# Fitting a minibinder to a flavodoxin-like protein

A surface that mixes charged side chains with prolines and aromatic rings poses a chemical problem: a binder has to cover the nonpolar groups while giving any buried polar group a partner to replace water. Here that surface belonged to a flavodoxin-like domain-containing protein from unclassified Candidatus Micrarchaeota.

Target sequence: MLTFFNPPLLFYCVKEPARTLIVYSSKRGHAEKLARAVFEGVRRTPSRATLAEASPEAGADAFSMVFIGFEESAPQPIREFVESNDWTGKKVAFFGADAGFDALSKKLGEAGAEVLGSLNAHVTGFFSFLGFGDVSEQDLIRARGFGERTTNTAFYFRVGGNKEKHRIKGYLKD

Starting binder, 81 residues: MRIALYPGSTTKEKLYILLRFLRENPGVLKRLGAKSYREIAELYERVRDPDMSEEERERLMERLKRRYPRIRFVDDGVVID

The two are predicted to dock like this:
């Protein structure tokens, strides 16, 4: 009956909101812009968001959800971050600019993480003719939506989780 | 009808989940006697503002309790009977 409402555990007095980390490594600023948009999207949910550049100090232990972002191939700061943390039971998602996520997605899944999805922005085109490429406003809008939607999937799926939409039983258990 | 949503214990979590639910389920909102879906949509946008104060959240929660007697805020969520 009350499987999403575990009676023996209802004696908890107060809970803190779930914590979400947005970690990135950015060589050209594209992943940083996307990370800031993802961060703003997560901030629209009740989750506590932390934005950090990948570094030895950016540990994942305190976070239940981690967004990992980079450009093209996963750079060494991202690989070191992934290898230096325990992923058992964590939820993860990827974002980036022209990024390859497959190797890290497989690695994190094998390490016990649940990979919720990814967002890839395309920066190329007339880059050489214009001297500069950048992420578009549409990419930033999509990144904000990705941050909010994926965080809802991670922590608030009872209301409208995508995998469980037609199996949402959190409304009523007599 | 009985609907129970257990997002967490904070006012922020309760309001967010309730308003999102009502926005996504206008039939429930109608059964609660709401006059305007637009009001719920606007409140949902307000609770998505990261800078909304806890005092404003508490006032909104009390306003919703008075407006919709069938909505009850419990320790870890919200119940609609």
């Amino acid at each position: 009956m009350l499987t999403f409402f575990n009676p023996p555990l209802l004696f908890y007095c107060v809970k803190e909101p779930a914590r979400t980390l947005i970690v990135y490594s950015s060589k050209r600023g594209h992943a940083e812009k996307l990370a800031r948009a993802v961060f703003e999207g997560v901030r629209r949910t009740p989750s506590r968001a932390t934005l950090a550049e990948a570094s030895p100090e950016a540990g994942a232990d305190a976070f239940s959800m981690v967004f990992i972002g980079f450009e093209e191939s996963a750079p060494q700061p991202i690989r070191e971050f992934v290898e230096s943390n325990d992923w058992t039971g964590k939820k993860v998602a990827f974002f980036g600019a022209d990024a390859g996520f497959d190797a890290l997605s497989k690695k994190l899944g094998e390490a016990g993480a649940e990979v919720l999805g990814s967002l890839n922005a395309h920066v190329t085109g007339f880059f050489s003719f214009l001297g500069f490429g950048d992420v578009s406003e549409q990419d930033l809008i999509r990144a904000r939506g990705f941050g909010e939607r994926t965080t809802n999937t991670a922590f608030y799926f009872r209301v409208g989780g995508n995998k469980e939409k037609h199996r949402i039983k959190g409304y009523l258990k007599d | 009808m009985r609907i129970a949503l257990y997002p967490g214990s904070t006012t922020k979590e309760k309001l967010y989940i309730l308003l999102r639910f009502l926005r996504e389920n206008p039939g429930v909102l109608k059964r609660l006697g709401a006059k305007s879906y637009r009001e719920i949509a606007e409140l949902y946008e307000r609770v998505r503002d990261p800078d909304m104060s806890e005092e404003e959240r508490e006032r909104l929660m009390e306003r919703l309790k008075r407006r919709y007697p069938r909505i009850r805020f419990v320790d870890d969520g919200v119940v609609i009977d």

All structures and outcomes below were predicted by a model, and none came from an experiment.

Initially, the binder's first helix lay against target Pro17, Pro46, Asn152 and Tyr156, its first strand met target Tyr171, and its third helix reached target Arg44 and Glu148. Each variant was made from, and compared with, the best design so far, called the parent.

## Y6M and R48D

Binder Tyr6 had no stable target contact, while Arg48 lay against target Arg44 and formed a salt bridge with Glu148. Introducing Y6M and R48D greatly lowered predicted affinity. No reliable binding arrangement emerged. Aspartate may have been repelled by Glu148, although the two effects could not be separated.

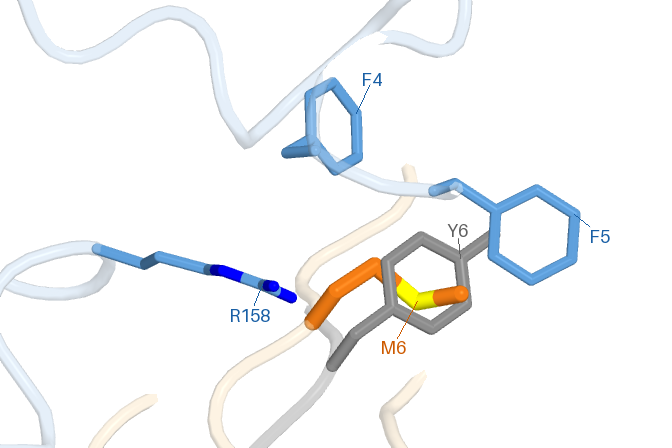
Y6M near target Phe4, Phe5 and Arg158, with the old side chain gray, the new one orange and target residues blue. These views use one predicted model apiece and draw its polar contacts as dashes; the text counts only contacts that most of the models share.

## A4M and Y6M

Binder Ala4 shared a backbone hydrogen bond with target Tyr171, and Tyr6 had no regular partner. A4M with Y6M gave a poorer predicted binder than the parent. Its placement was uncertain, so contacts offered no explanation.

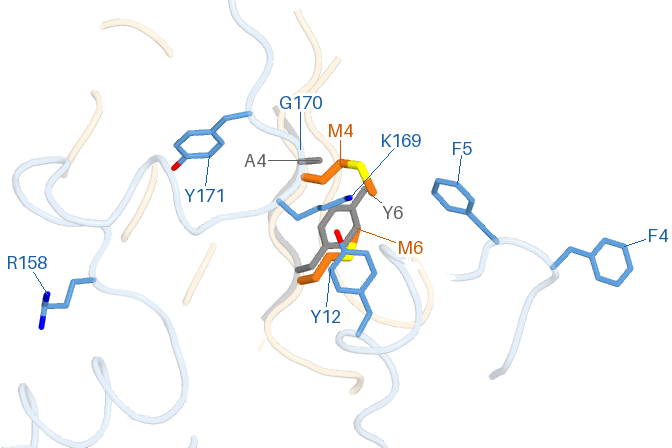
A4M and Y6M with target residues including Phe4, Tyr12 and Tyr171.

## Y16G

Tyr16, in the binder's first helix, rested against target Thr45, Pro46 and Asn152 and hydrogen-bonded to the last. What Y16G produced was much weaker predicted binding, without a well-defined complex. Glycine removed both ring and hydroxyl, and its flexibility may also have destabilized the helix.

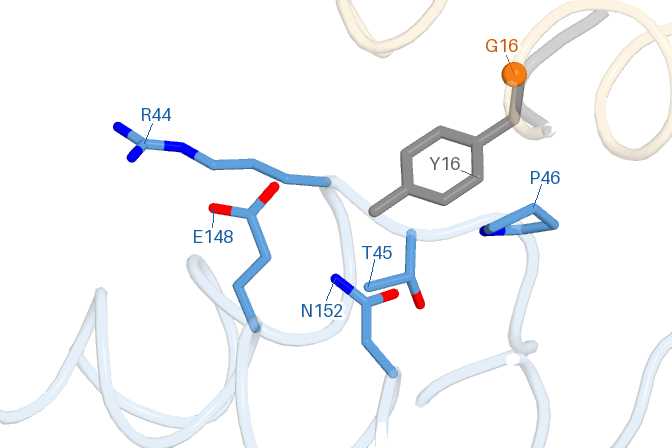
Y16G beside target Thr45, Pro46 and Asn152.

## P7G and E13D

The binder's loop residue Pro7 grazed target Tyr156, and its helical Glu13 lay against target Pro17 and Pro46. Introducing P7G and E13D sharply lowered computed affinity. The binder could not be placed reliably. A looser loop, a shorter acid with less reach, or both could have been responsible.

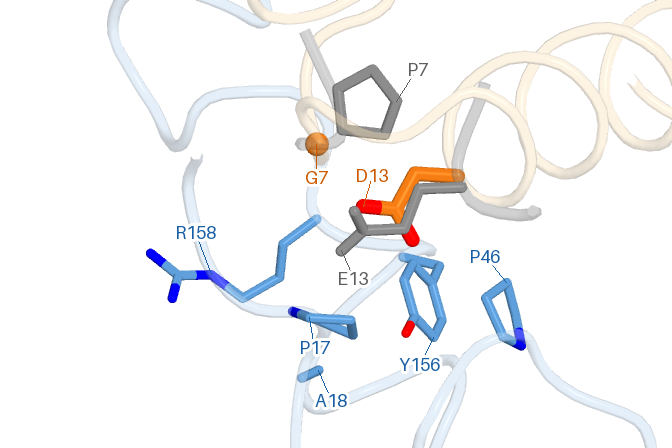
E13D and P7G with target Pro17, Ala18, Pro46 and Tyr156.

## A4I and E13N

A4I altered the binder residue whose backbone paired with target Tyr171, and E13N the one covering target Pro17 and Pro46. The variant was predicted to be a far poorer binder than the parent, with no dependable pose. Asparagine is shorter than glutamate, uncharged and less suited to helices, but the bulkier isoleucine may also have contributed.

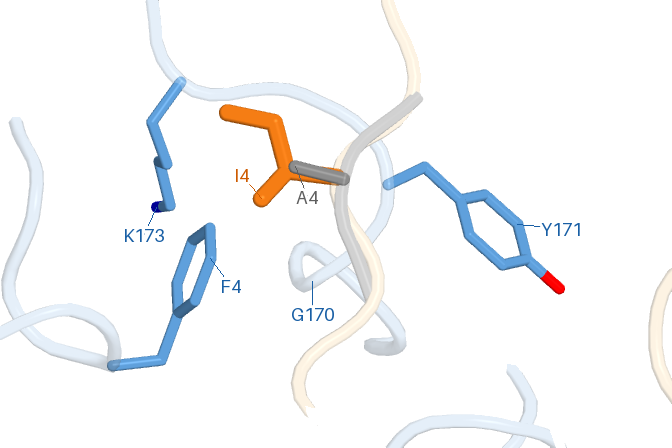
A4I near target Phe4, Gly170 and Tyr171.

## M1A

Met1, at the start of the binder's first strand, had no persistent contact. M1A produced tighter predicted binding, and this variant became the parent.

Ala1 only brushed target Leu9, too little to explain the gain, but the binder adopted a different pose. Its Ile3 and Leu5 no longer engaged target Tyr171, its Tyr6 met the target loop around Pro17, and its Glu24 paired with target Arg158. A substitution at the margin could thus rearrange contacts well beyond its own position.

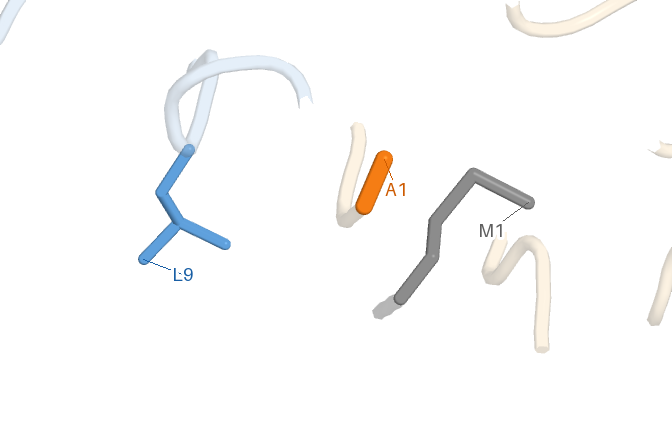
M1A beside target Leu9.

## R2L

Binder Arg2 lightly touched target Leu9, Leu10 and Phe11. Introducing R2L kept predicted affinity about the same, and it was not carried forward. Leucine additionally skimmed target Pro8 and Tyr12, and binder Ala4 gained a backbone hydrogen bond with Tyr12. A nonpolar side chain suited these neighbours, but the contacts were perhaps too glancing to matter.

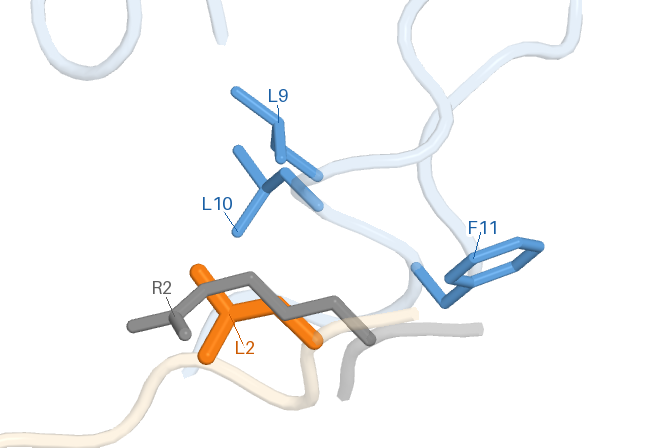
R2L with target Leu9, Leu10 and Phe11.

## Y6F

Binder Tyr6 now lay along target Lys15, Glu16 and Pro17. Y6F, which removed only the hydroxyl, gave a poorer predicted binder than the parent. The pose changed, and Phe6 made a backbone hydrogen bond with target Lys169 instead. The polar tip may have helped keep the ring beside the charged loop.

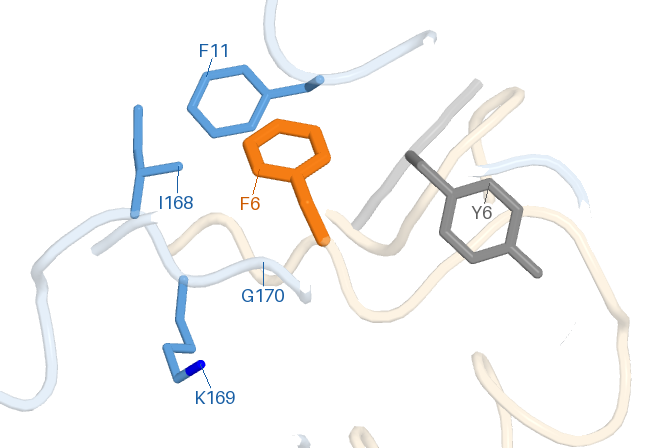
Y6F with target Phe11, Ile168 and Lys169.

## L5K

Leu5, in the same binder loop, had no lasting target contact in this parent. What L5K produced was weaker modelled binding. Lysine found no partner either, but the pose shifted. Binder Phe21 gained contact with target Arg158, while binder Glu24 lost its salt bridge there and binder Arg20 its hydrogen bond to target Asn152. The cost therefore seemed indirect.

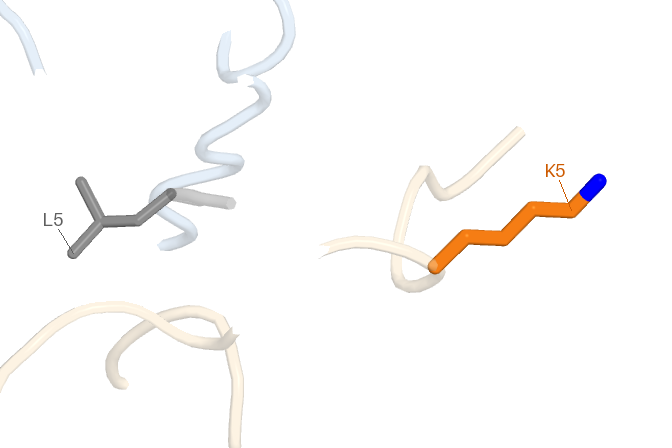
L5K, with no target residue near enough to be drawn.

## R20L

Arg20, in the binder's first helix, lay against target Asn152 and hydrogen-bonded to both that residue and the backbone of Tyr156. Introducing R20L greatly lowered expected affinity. Leucine still touched Asn152 in a shifted pose, but its side chain could donate no hydrogen bonds. Nonpolar contact alone was apparently insufficient here.

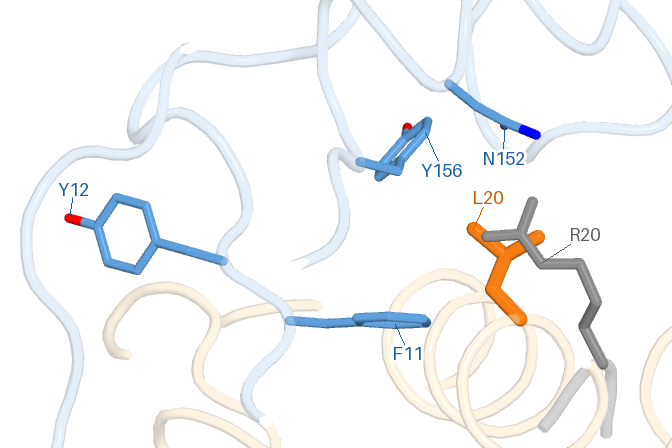
R20L near target Asn152 and Tyr156.

## Y16R

Y16R replaced the binder ring that covered target Thr45, Pro46 and Asn152. The variant was predicted to bind far more poorly than the parent and had no trustworthy pose. Since neither glycine nor a long hydrogen-bond donor could stand in for tyrosine, its flat ring probably mattered, as aromatic rings stack well against proline.

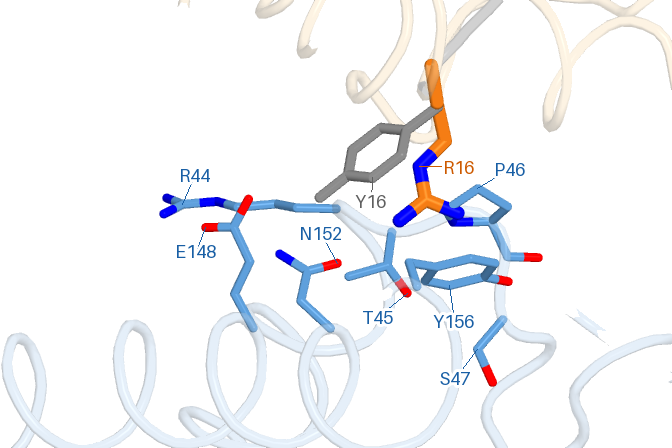
Y16R among target Arg44, Thr45, Pro46 and Asn152.

## E24F and R48H

Binder Glu24 formed a salt bridge with target Arg158, and binder Arg48 another with target Glu148. E24F with R48H produced much weaker predicted binding, leaving the complex ill defined. Phenylalanine is uncharged and histidine mostly neutral, so both bridges were plausibly lost, though their separate costs remained unknown.

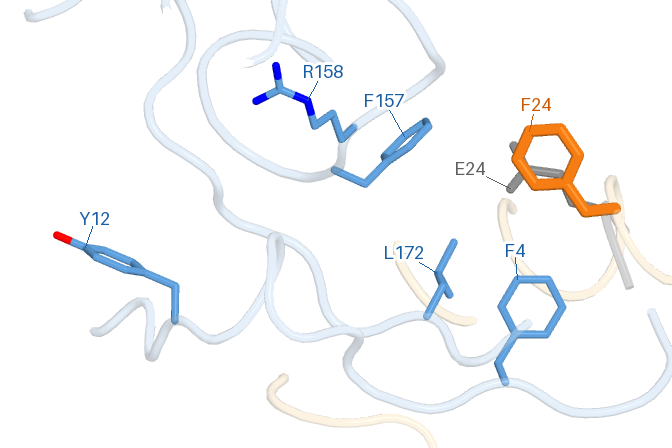
E24F with target residues including Phe157 and Arg158.

## I3G and Y44I

Binder Ile3 had no consistent contact, and Tyr44, in the third helix, just reached target Glu148. Introducing I3G and Y44I lowered modelled affinity steeply. Gly3 grazed target Leu10 and Phe11, and Ile44 had no steady partner. As the pose shifted, binder Arg20 and Glu24 lost their respective bonds to target Asn152 and Arg158. Either replaced residue may have supported the binder's own fold.

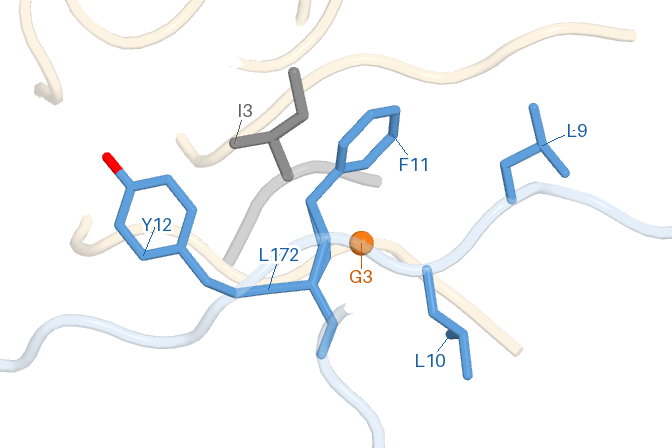
I3G near target Leu9, Leu10 and Phe11.

## Y6R and R57A

Binder Tyr6 rested on target Lys15, Glu16 and Pro17, while Arg57, in the fourth helix, had no stable target contact. Y6R with R57A gave a far better predicted binder, which became the parent with M1A retained.

Arg6 hydrogen-bonded to the backbone of target Glu16 and lay against Ala18. The pose shifted, bringing binder Leu5 onto target Tyr156 and binder Thr10 onto target Glu16 and Pro17. Binder Arg20 lost its hydrogen bond to target Asn152, so that bond was evidently dispensable. Arginine's long reach and ability to donate to backbone carbonyls offered a plausible explanation for the gain, but Y6R was never tested apart from R57A.

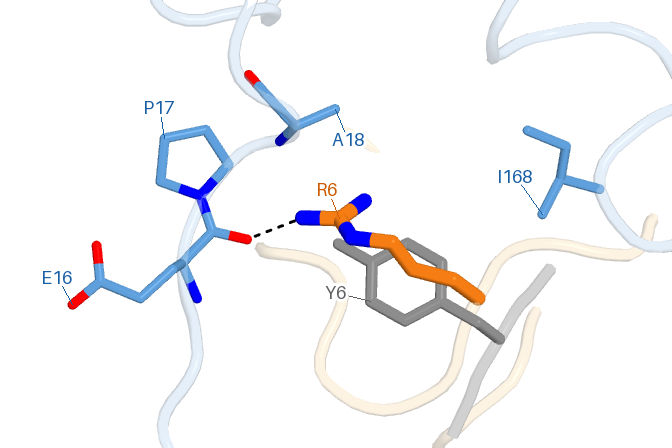
Y6R beside target Glu16, Pro17 and Ala18.

## R48M

Binder Arg48 still paired with target Glu148 while lying against the like-charged target Arg44. What R48M produced was much weaker computed binding, with no reliable placement. Methionine offered a long side chain without charge, so this single substitution suggested that the salt bridge outweighed any repulsion from Arg44.

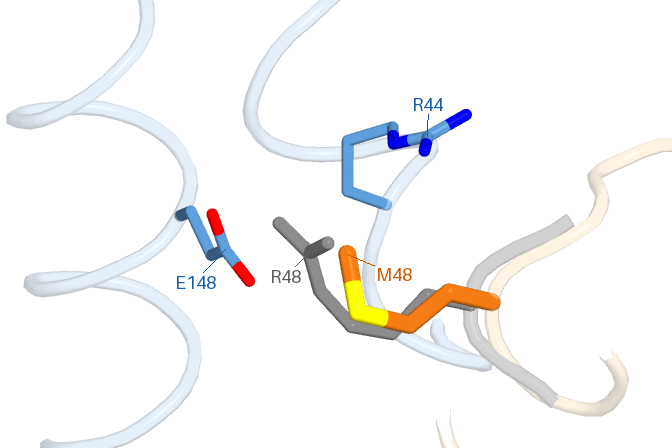
R48M with target Arg44 and Glu148.

## S9Q

The binder's loop residue Ser9 made only faint contact with target Lys15. Introducing S9Q greatly lowered predicted affinity. Glutamine brushed target Lys15, Phe155 and Tyr156, but binder Leu5 lost its packing against Tyr156, and binder Arg6 against target Ala18. The larger side chain probably crowded its neighbours out of more useful contacts.

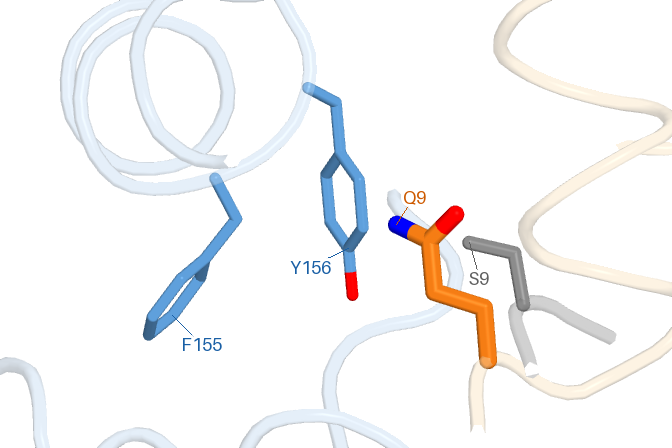
S9Q near target Phe155 and Tyr156.

## R6K and E13D

Binder Arg6 engaged target Glu16 and Ala18. Binder Glu13 lay against target Pro17, Pro46 and Tyr156, hydrogen-bonding to Tyr156 and the Ala18 backbone. R6K with E13D gave a far poorer predicted binder than the parent, and its pose was unresolved. Both charges were conserved, which pointed to length and hydrogen-bond geometry at one or both positions.

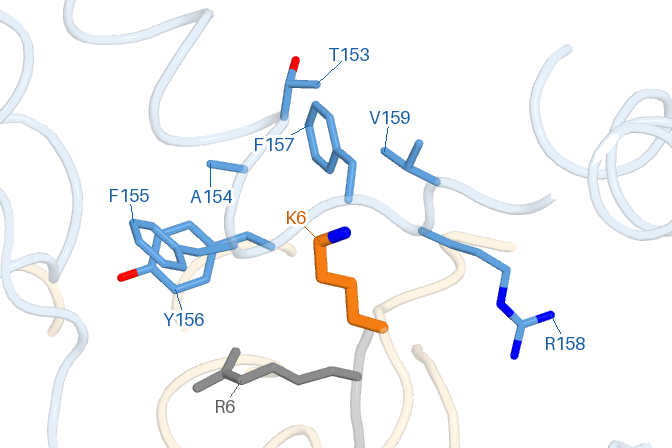
R6K with target residues including Phe155, Tyr156 and Arg158.

## E24D and R48K

E24D and R48K kept the charges of the binder residues paired with target Arg158 and Glu148, respectively. They produced weaker predicted binding. In a shifted pose, Lys48 preserved the salt bridge and the contact with target Arg44, whereas Asp24 lost its partner. Aspartate was probably too short, although a cost from lysine could not be excluded.

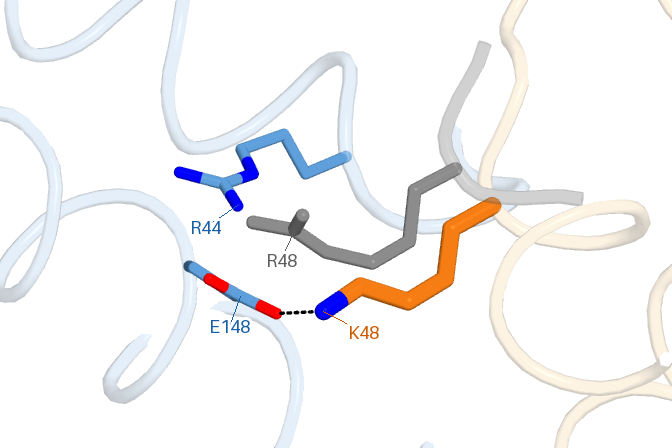
R48K beside target Arg44 and Glu148.

## The design carrying M1A, Y6R and R57A

The best design overall carried these three substitutions. It had a confidently modelled interface and was predicted to bind far better than the starting binder.

Final sequence: ARIALRPGSTTKEKLYILLRFLRENPGVLKRLGAKSYREIAELYERVRDPDMSEEEAERLMERLKRRYPRIRFVDDGVVID

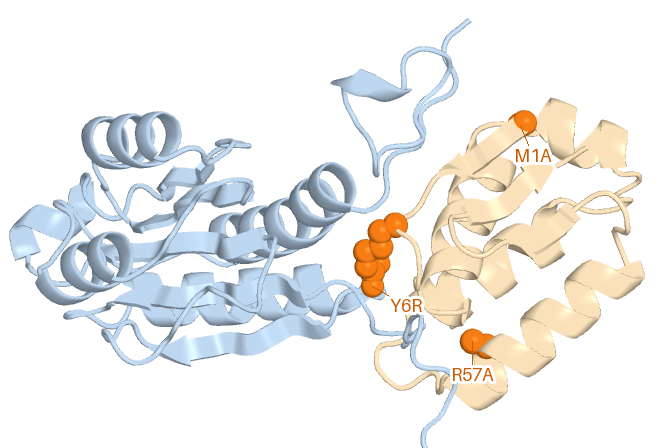
The whole final complex, with the target pale blue, the binder pale orange and the side chains changed from the start as orange spheres.

## What this target wanted from a binder

The predictions favored a first helix presenting tyrosine at position 16 to target Thr45, Pro46 and Asn152, and arginine at 20 to the backbone of target Tyr156. They also favored glutamate at 13, against target Pro17 and Pro46, and at 24, opposite target Arg158, although neither was varied alone. On the third helix, they favored a positive charge at 48 facing target Glu148.

In the binder's loop, the preferred combination was leucine at 5 against target Tyr156, arginine at 6 reaching the backbone of target Glu16, and a small serine at 9. Alanines at 1 and 57 accompanied the gains without explanatory contacts.

The predictions argued against removing the ring at 16, placing nonpolar residues at 20 or 48, or enlarging residue 9. Less certainly, they disfavored shortening the acids at 13 and 24, where reach appeared to matter as well as charge.